User: What is the target, and where does the binder sit on it?

Advisor: It is a symmetrical bis(5'-nucleosyl)-tetraphosphatase from Eubacteriales, possibly a single domain of it. An 80-residue minibinder lays two helices against a mostly helical site, where hydrophobic and charged side chains mix. Every structure and outcome here is computed, and nothing is measured.

User: The target sequence is: MNVAEACYDLAERFDADKKRCYLAGLLHDIMKEDLPESQRQMTIDSGMAPDPAEIDTPALWHAVAGAAFVRDKLGITDEEILAGIRFHTIGCAKMTKLEKIVYLGDMISAERSYKDVDKFRKICRDDLDKAMSVALIYNIGDVCKKCGYLPRYTFEAYNYYLKYNKNKESL

The starting binder is: MTEEEKDAKIQALIAQIRALLDQLDAVDARMRKDAREHGGLPPGQRQDYLDQQEELKAKIRGLGRRMLAYLRQIKALERQ

A model of the two together, with the target as the first chain:
């Protein structure tokens, strides 16, 4: 609920499709509470080119499995909504406005309370591309601190969006 | 329940959510039109529009919760 509303509000601010952004935000975690092995198998079978790092990282399975579920069981064929769900955990280079809004909406939804979240909410309301760079710096830093696998899509996204963060701002 | 009946119920819930989102957009559009035509809105009028928007958002949240709960029930039954 809170993520869907954050996506709707960002879509309004950036003149994106508010309804599609709301729906993508509502559905983004649809598979998160499912059995981990079911999520893993759906990820492998998704046809969405999961990275080996994704296959080896249980916390990432729900994004790919969720997109596959939305496509196959809910019959939603909107490729942008599917990609928004698919990449909402790891990002990718050259994301559309809707895809960025889902990624960022998940990080700034009303229930979020991590340090500097209000500073990040202001960045998101100002500039989606800069916000993507700031978000990726934060998330990659966290992955590295936890000795986690870093998906290829994620470092490609970082390199792509860094040019929109000329002041090298971070949280 | 057949797979077709489950699909139809899910699609009906999604359609209801989309219809309420259309209504929310319509309220927002009316508010902006009235503000433009009158050089702003008095605080009472603005609050009436904001109350309408919140009522629609609450209905959308309710439908979203129902859809997610229904999907959880379907998944649980399929494990049996």
């Amino acid at each position: 609920m809170n993520v869907a509303e954050a996506c709707y509000d960002l879509a309004e601010r950036f003149d994106a499709d508010k309804k599609r952004c709301y729906l993508a935000g509502l559905l983004h975690d649809i598979m998160k509470e499912d059995l981990p092995e079911s999520q893993r198998q759906m990820t492998i079978d998704s046809g969405m080119a999961p990275d080996p790092a994704e296959i080896d990282t249980p916390a990432l399975w729900h994004a790919v499995a969720g997109a596959a579920f939305v496509r196959d069981k809910l019959g939603i064929t909107d490729e942008e909504i599917l990609a928004g769900i698919r990449f909402h955990t790891i990002g990718c280079a050259k994301m559309t406005k809707l895809e960025k809004i889902v990624y960022l909406g998940d990080m700034i939804s009303a229930e979020r309370s991590y340090k500097d979240v209000d500073k990040f909410r202001k960045i998101c309301r100002d500039d989606l591309d800069k916000a993507m760079s700031v978000a990726l710096i934060y998330n990659i830093g966290d992955v590295c601190k936890k000795c986690g696998y870093l998906p290829r899509y994620t470092f490609e996204a970082y390199n792509y969006y860094l040019k929109y963060n000329k002041n090298k701002e971070s949280l | 329940m057949t797979e077709e009946e489950k699909d139809a119920k899910i699609q009906a819930l999604i359609a209801q959510i989309r219809a309420l989102l259309d209504q929310l957009d319509a309220v927002d559009a009316r508010m902006r039109k009235d503000a433009r035509e009158h050089g702003g809105l008095p605080p009472g009028q603005r609050q009436d529009y904001l109350d309408q928007q919140e009522e629609l958002k609450a209905k959308i949240r309710g439908l979203g919760r129902r859809m997610l709960a229904y999907l959880r029930q379907i998944k649980a039954l399929e494990r049996q």

Each candidate is compared with the incumbent, the best design so far. The first is Arg79→Phe in helix 2, where the arginine forms a salt bridge with target Asp34 and rests against Leu35. How does it fare?

Advisor: It ranks worse. The phenylalanine finds no lasting contact, so it probably gives up a charge pair for nothing in return. The starting design stays.

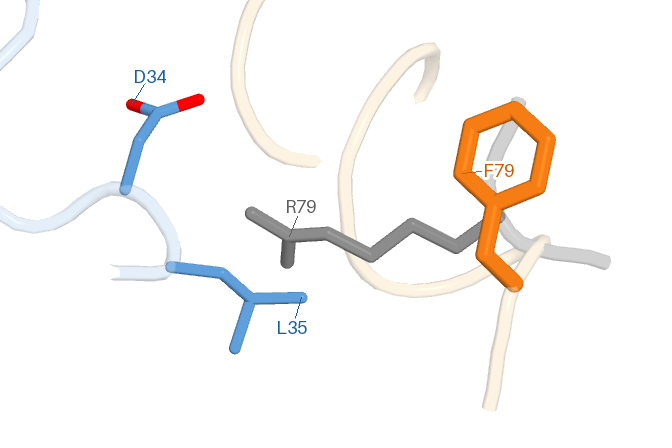
Arg79→Phe near target Asp34 and Leu35, with the old side chain gray, the new one orange and target residues blue. The close-ups each come from a single predicted structure, whose polar contacts are dashed; the text goes by what most predictions agree on, which may be fewer bonds.

User: What about Arg18→Phe in helix 1? This arginine only grazes target Leu23.

Advisor: Computed binding goes up sharply, making this the incumbent. Phe18 packs against target Leu23 and Lys19, and binder Ile17 now meets target Tyr22, although a few contacts elsewhere are lost. A leucine and the hydrocarbon stem of a lysine plausibly suit a flat, nonpolar ring better than another positive charge.

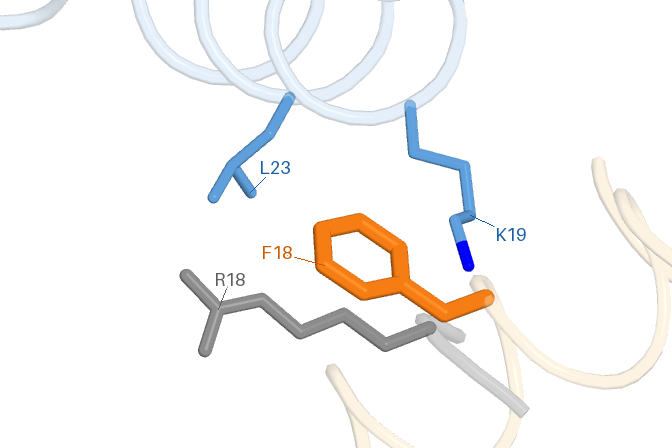
Arg18→Phe with target Lys19 and Leu23.

User: Next is Asp7→Glu + Lys75→Tyr. Asp7, in helix 1, brushes target Lys73. Lys75, in helix 2, hydrogen-bonds to the target's Ile30 backbone, pairs with Asp34 and packs on Met31, Asp34 and Phe69.

Advisor: The ranking is about the same. Glu7 has no steady partner, while Tyr75 keeps the packing and hydrogen-bonds to target Ser38. That may offset the lost polar contacts, but neither substitution is tested alone.

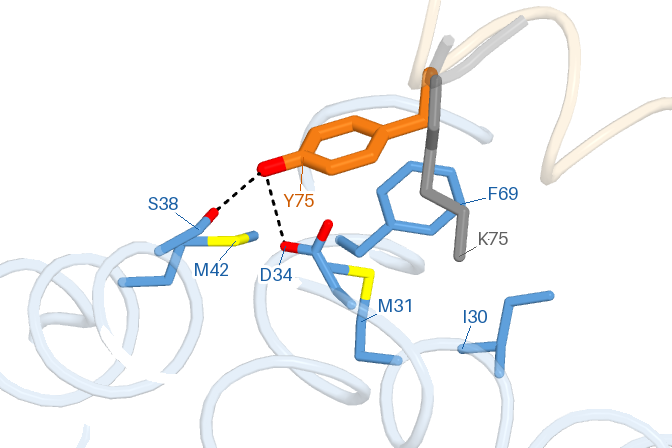
Lys75→Tyr among target Ile30, Met31, Asp34, Ser38 and Phe69.

User: And Leu21→Gln? The leucine, in helix 1, lies against target Tyr8, Lys19 and Tyr22.

Advisor: Computed binding hardly moves, so the leucine stays. Gln21 keeps only the contact with target Tyr8. The contacts do not explain why shedding that much packing costs so little.

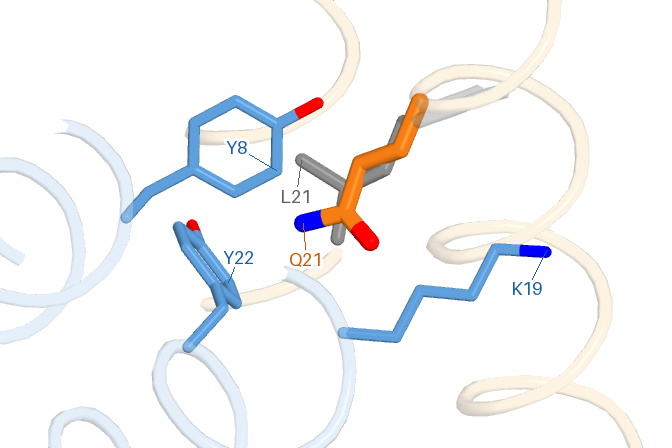
Leu21→Gln with target Tyr8, Lys19 and Tyr22.

User: Take Lys75→Phe + Arg79→Tyr. Both old residues form salt bridges with target Asp34, and Lys75 also touches Ile30, Met31 and Phe69.

Advisor: This ranks level with the incumbent. Phe75 packs on target Met31, Asp34, Met42 and Phe69, and Tyr79 leans on target Lys73. Both salt bridges disappear, so aromatic packing may be standing in for charge pairing.

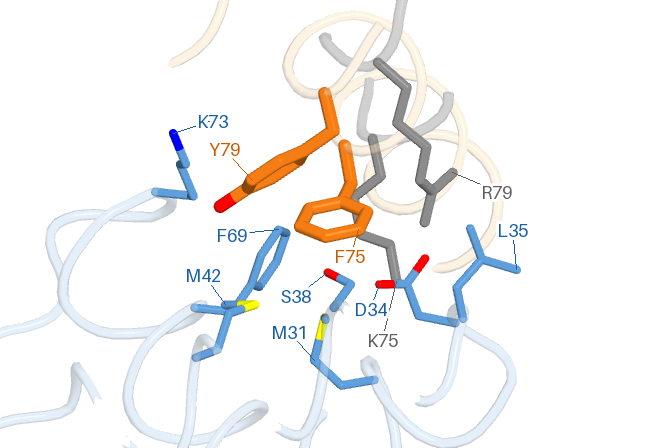
Lys75→Phe + Arg79→Tyr near target Met31, Asp34, Met42, Phe69 and Lys73.

User: What does Gly64→Ala do? The glycine, in helix 2, is only just in reach of target Met1 and Leu26.

Advisor: It leaves computed binding essentially unchanged. Ala64 packs on both residues, so there seems to be room for a methyl group but little reward for it.

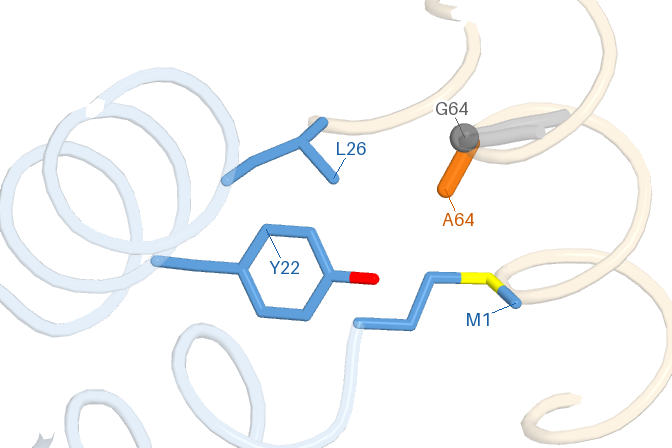
Gly64→Ala with target Met1, Tyr22 and Leu26.

User: Now Asp22→Asn + Ile60→Phe. Binder Asp22, in helix 1, packs on target Lys19 and forms a salt bridge with it. Ile60, in helix 2, touches target Tyr22.

Advisor: The pair ranks about even and is not kept. Asn22 loses hold of the target, while Phe60 reaches target Tyr8, Lys19 and Tyr22. The binder shifts, Phe18 loses its packing, and binder Asp25 picks up a salt bridge with target Lys19. Gains and losses may cancel.

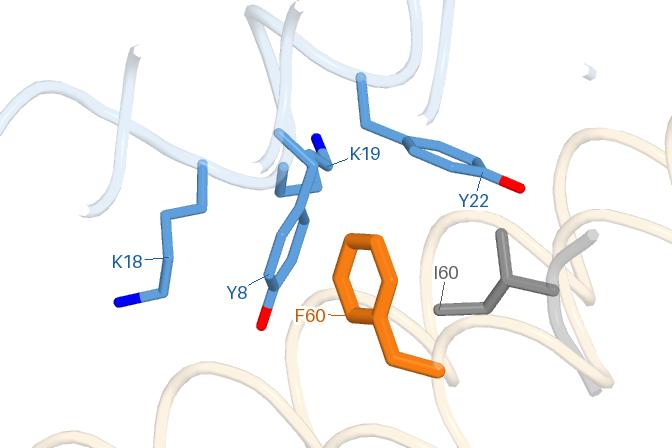
Ile60→Phe near target Tyr8, Lys19 and Tyr22, with the old binder laid onto the new pose.

User: What about Asp22→His alone, replacing that same partner of target Lys19?

Advisor: Computed binding goes down steeply. His22 makes no stable contact, and a mostly neutral ring cannot replace a carboxylate beside a lysine. The salt bridge probably matters; the asparagine candidate may have escaped this penalty through Phe60 and the replacement bridge in its shifted pose.

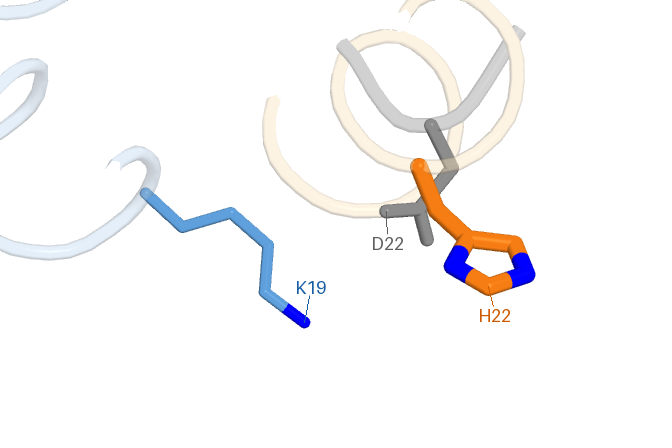
Asp22→His with target Lys19.

User: Then comes Phe18→Ile + Arg79→Thr. The ring packs on target Lys19 and Leu23, and the arginine pairs with target Asp34.

Advisor: It ranks far worse. Ile18 scarcely reaches target Lys19, Thr79 only skims target Leu35, and binder Ile17 leaves target Tyr22. Both new side chains look too short to do the old jobs, though the cost cannot be divided between them.

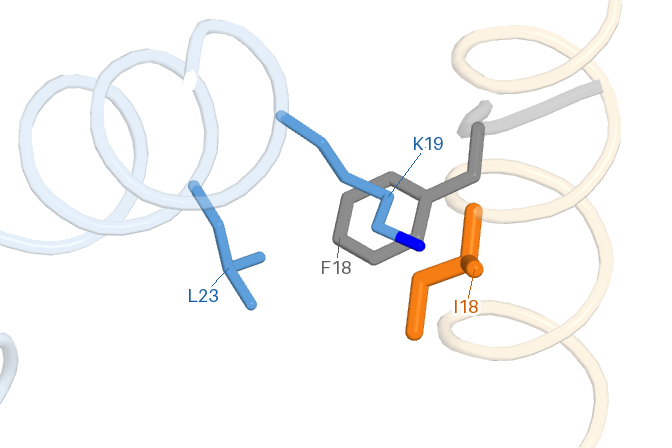
Phe18→Ile with target Lys19 and Leu23.

User: How about Asp25→Asn + Gly64→Gln? Asp25, in helix 1, hydrogen-bonds to target Tyr8 and forms a salt bridge with target Lys18. Gly64 sits loosely by target Met1 and Leu26.

Advisor: This brings a large fall in computed binding. Asn25 keeps the bond to target Tyr8 but loses Lys18, while Gln64 hydrogen-bonds to target Tyr22 and packs on Leu26. Losing touch with the lysine could be responsible, as could a long polar side chain in glycine's space.

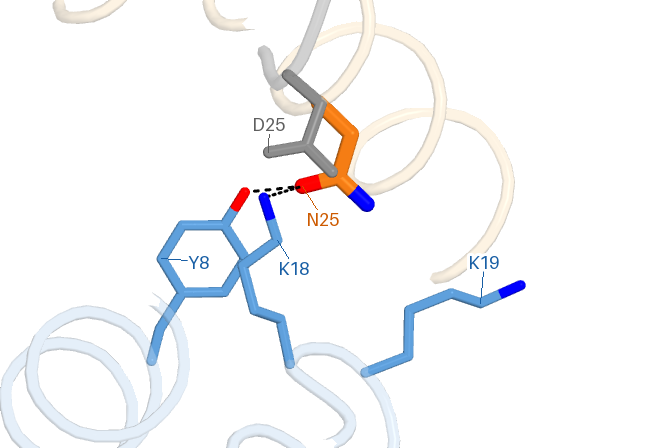
Asp25→Asn with target Tyr8, Lys18 and Lys19.

User: Consider Leu24→Ser + Arg79→Glu. Leu24, in helix 1, rests on target Tyr8, and Arg79 has its bridge to target Asp34.

Advisor: The candidate ranks much worse. Ser24 has no consistent contact, and Glu79 puts a negative charge near target Asp34. The pose shifts too, taking binder Leu21 off target Tyr8. Lost packing and charge repulsion are both plausible causes.

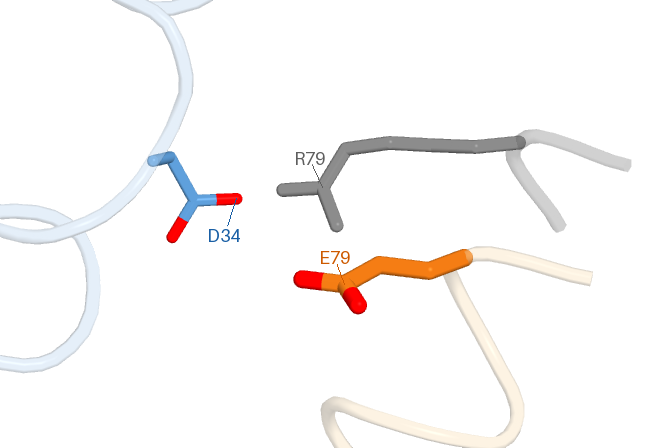
Arg79→Glu by target Asp34, with the old binder laid onto the new pose.

User: And Met67→Ile? In the incumbent, this helix 2 methionine packs on target Leu27.

Advisor: Computed binding goes down. Ile67 touches target Leu26 instead, and the binder settles differently, gaining some packing but pulling Ile17 off target Tyr22 and Phe18 off target Lys19. A shorter, branched side chain may lack methionine's reach and flexibility.

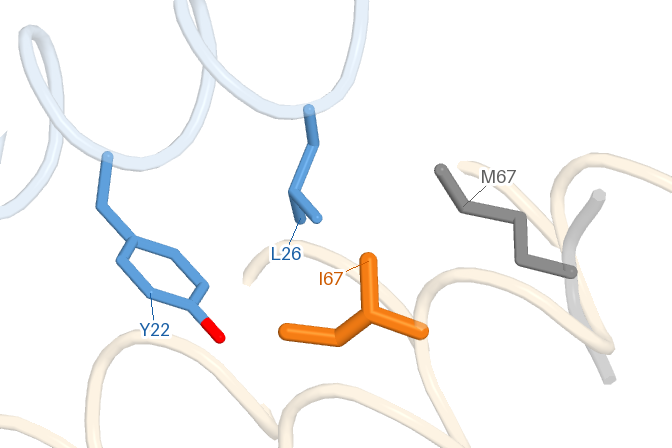
Met67→Ile near target Tyr22 and Leu26, with the old binder laid onto the new pose.

User: What happens with Arg32→Lys in helix 1, where the arginine forms a salt bridge with target Glu12?

Advisor: The ranking holds steady, and the arginine stays. Lys32 makes the same bridge, suggesting that either positive side chain serves.

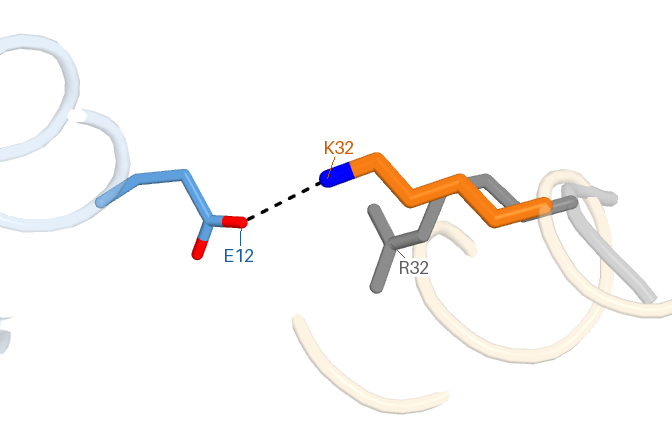
Arg32→Lys with target Glu12.

User: What of Phe18→Asp, in place of the ring on target Lys19 and Leu23?

Advisor: It ranks far below the incumbent. Asp18 still packs on target Lys19, but forms no salt bridge and misses Leu23. A small charged group seems a poor cover for this nonpolar patch.

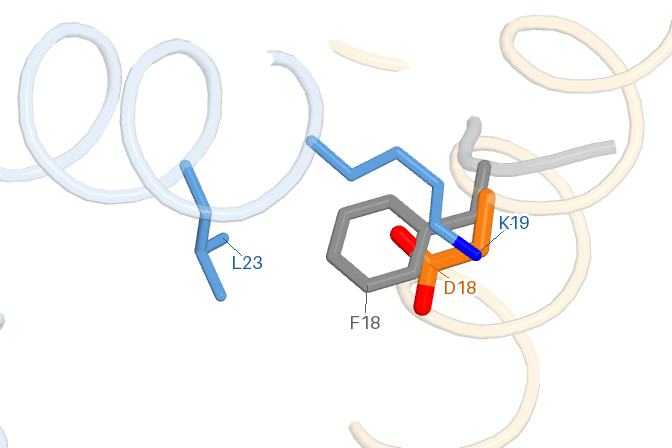
Phe18→Asp with target Lys19 and Leu23.

User: And Phe18→Ser, replacing the same ring?

Advisor: Computed binding drops heavily. Ser18 hydrogen-bonds to target Lys19 but leaves Leu23 untouched. Arginine, isoleucine, aspartate and serine all fail to pack on that leucine, which suggests that covering it is much of phenylalanine's value.

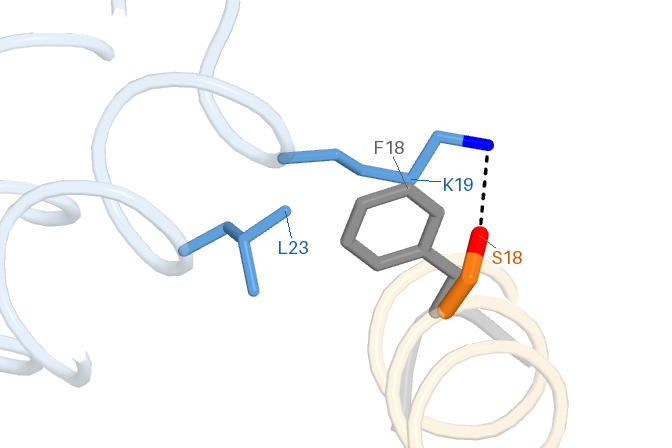
Phe18→Ser with target Lys19 and Leu23.

User: Next is Asp25→Ser + Leu71→Gln. Asp25 engages target Tyr8 and Lys18, and Leu71, in helix 2, packs on target Ile30 and Leu74.

Advisor: This ranks better and becomes the incumbent. Ser25 hydrogen-bonds to target Lys18, with a backbone hydrogen bond linking it to Tyr8. Gln71 lies along target Ile30, Met31 and Phe69. Binder Ile14, Leu68 and Ile74 gain packing, while Lys75 loses its bond to the target's Ile30 backbone. Unlike asparagine, serine keeps hold of the lysine, so a charge at position 25 appears optional. The helices may also seat more closely, but neither substitution can take the credit alone.

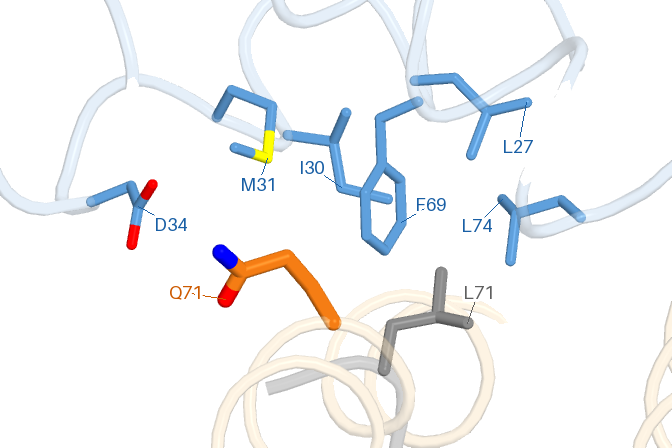
Leu71→Gln among target Ile30, Met31, Phe69 and Leu74.

User: What about Asp28→Gln in helix 1? The aspartate hydrogen-bonds to target Tyr8 and sits close to the like charge of target Glu12.

Advisor: It ranks far worse. The binder can no longer be placed with confidence, so there are no new contacts to interpret. Removing a repulsion might look helpful, but the aspartate's hydrogen bond may count for more; the cause is uncertain.

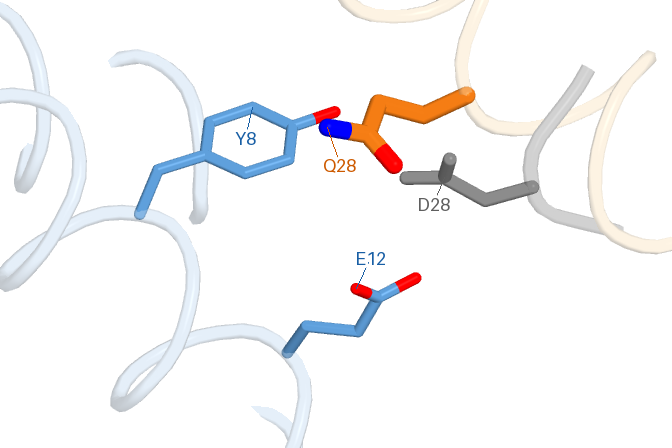
Asp28→Gln with target Tyr8 and Glu12.

User: Which design is best overall?

Advisor: The one carrying Arg18→Phe + Asp25→Ser + Leu71→Gln. It ranks far better than the start, and its predicted interface is confident.

Its sequence is: MTEEEKDAKIQALIAQIFALLDQLSAVDARMRKDAREHGGLPPGQRQDYLDQQEELKAKIRGLGRRMLAYQRQIKALERQ

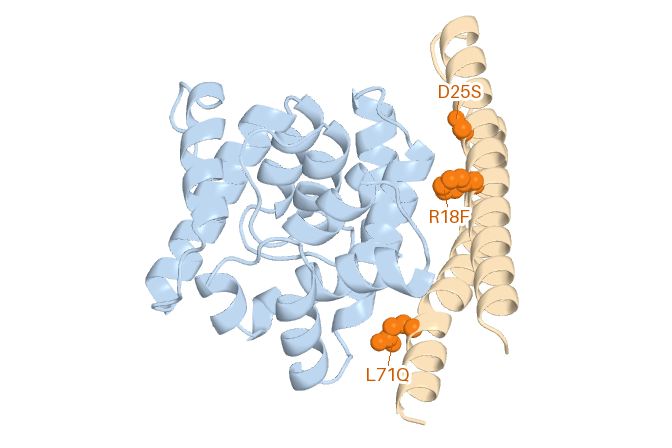
The whole final complex, with the target pale blue, the binder pale orange and the side chains that differ from the start as orange spheres.

User: So what does this target want from a binder?

Advisor: The predictions favor a hydrophobic center edged with well-placed polar groups. On helix 1, the clearest preference is phenylalanine at position 18, covering target Lys19 and Leu23. Binder Ile17, Leu21 and Leu24 extend the packing over target Tyr22 and Tyr8, though position 21 tolerates glutamine. Around them, the predictions favor aspartate at 22 for target Lys19, a side chain at 25 that bonds to target Lys18, aspartate at 28 by target Tyr8, and a positive charge at 32 for target Glu12.

On helix 2, binder Met67, Leu68 and Gln71 cover the patch formed by target Leu26, Leu27, Ile30, Met31 and Phe69. Position 64 accepts glycine or alanine. Near target Asp34, positive side chains at 75 and 79 serve, and aromatic ones at both merely match them.

The substitutions to avoid are small or charged residues at 18, histidine at 22, glutamine at 28, isoleucine at 67 and a lone phenylalanine at 79. Serine at 24, asparagine at 25, glutamine at 64 and threonine or glutamate at 79 are also suspect, though each is seen only alongside another substitution.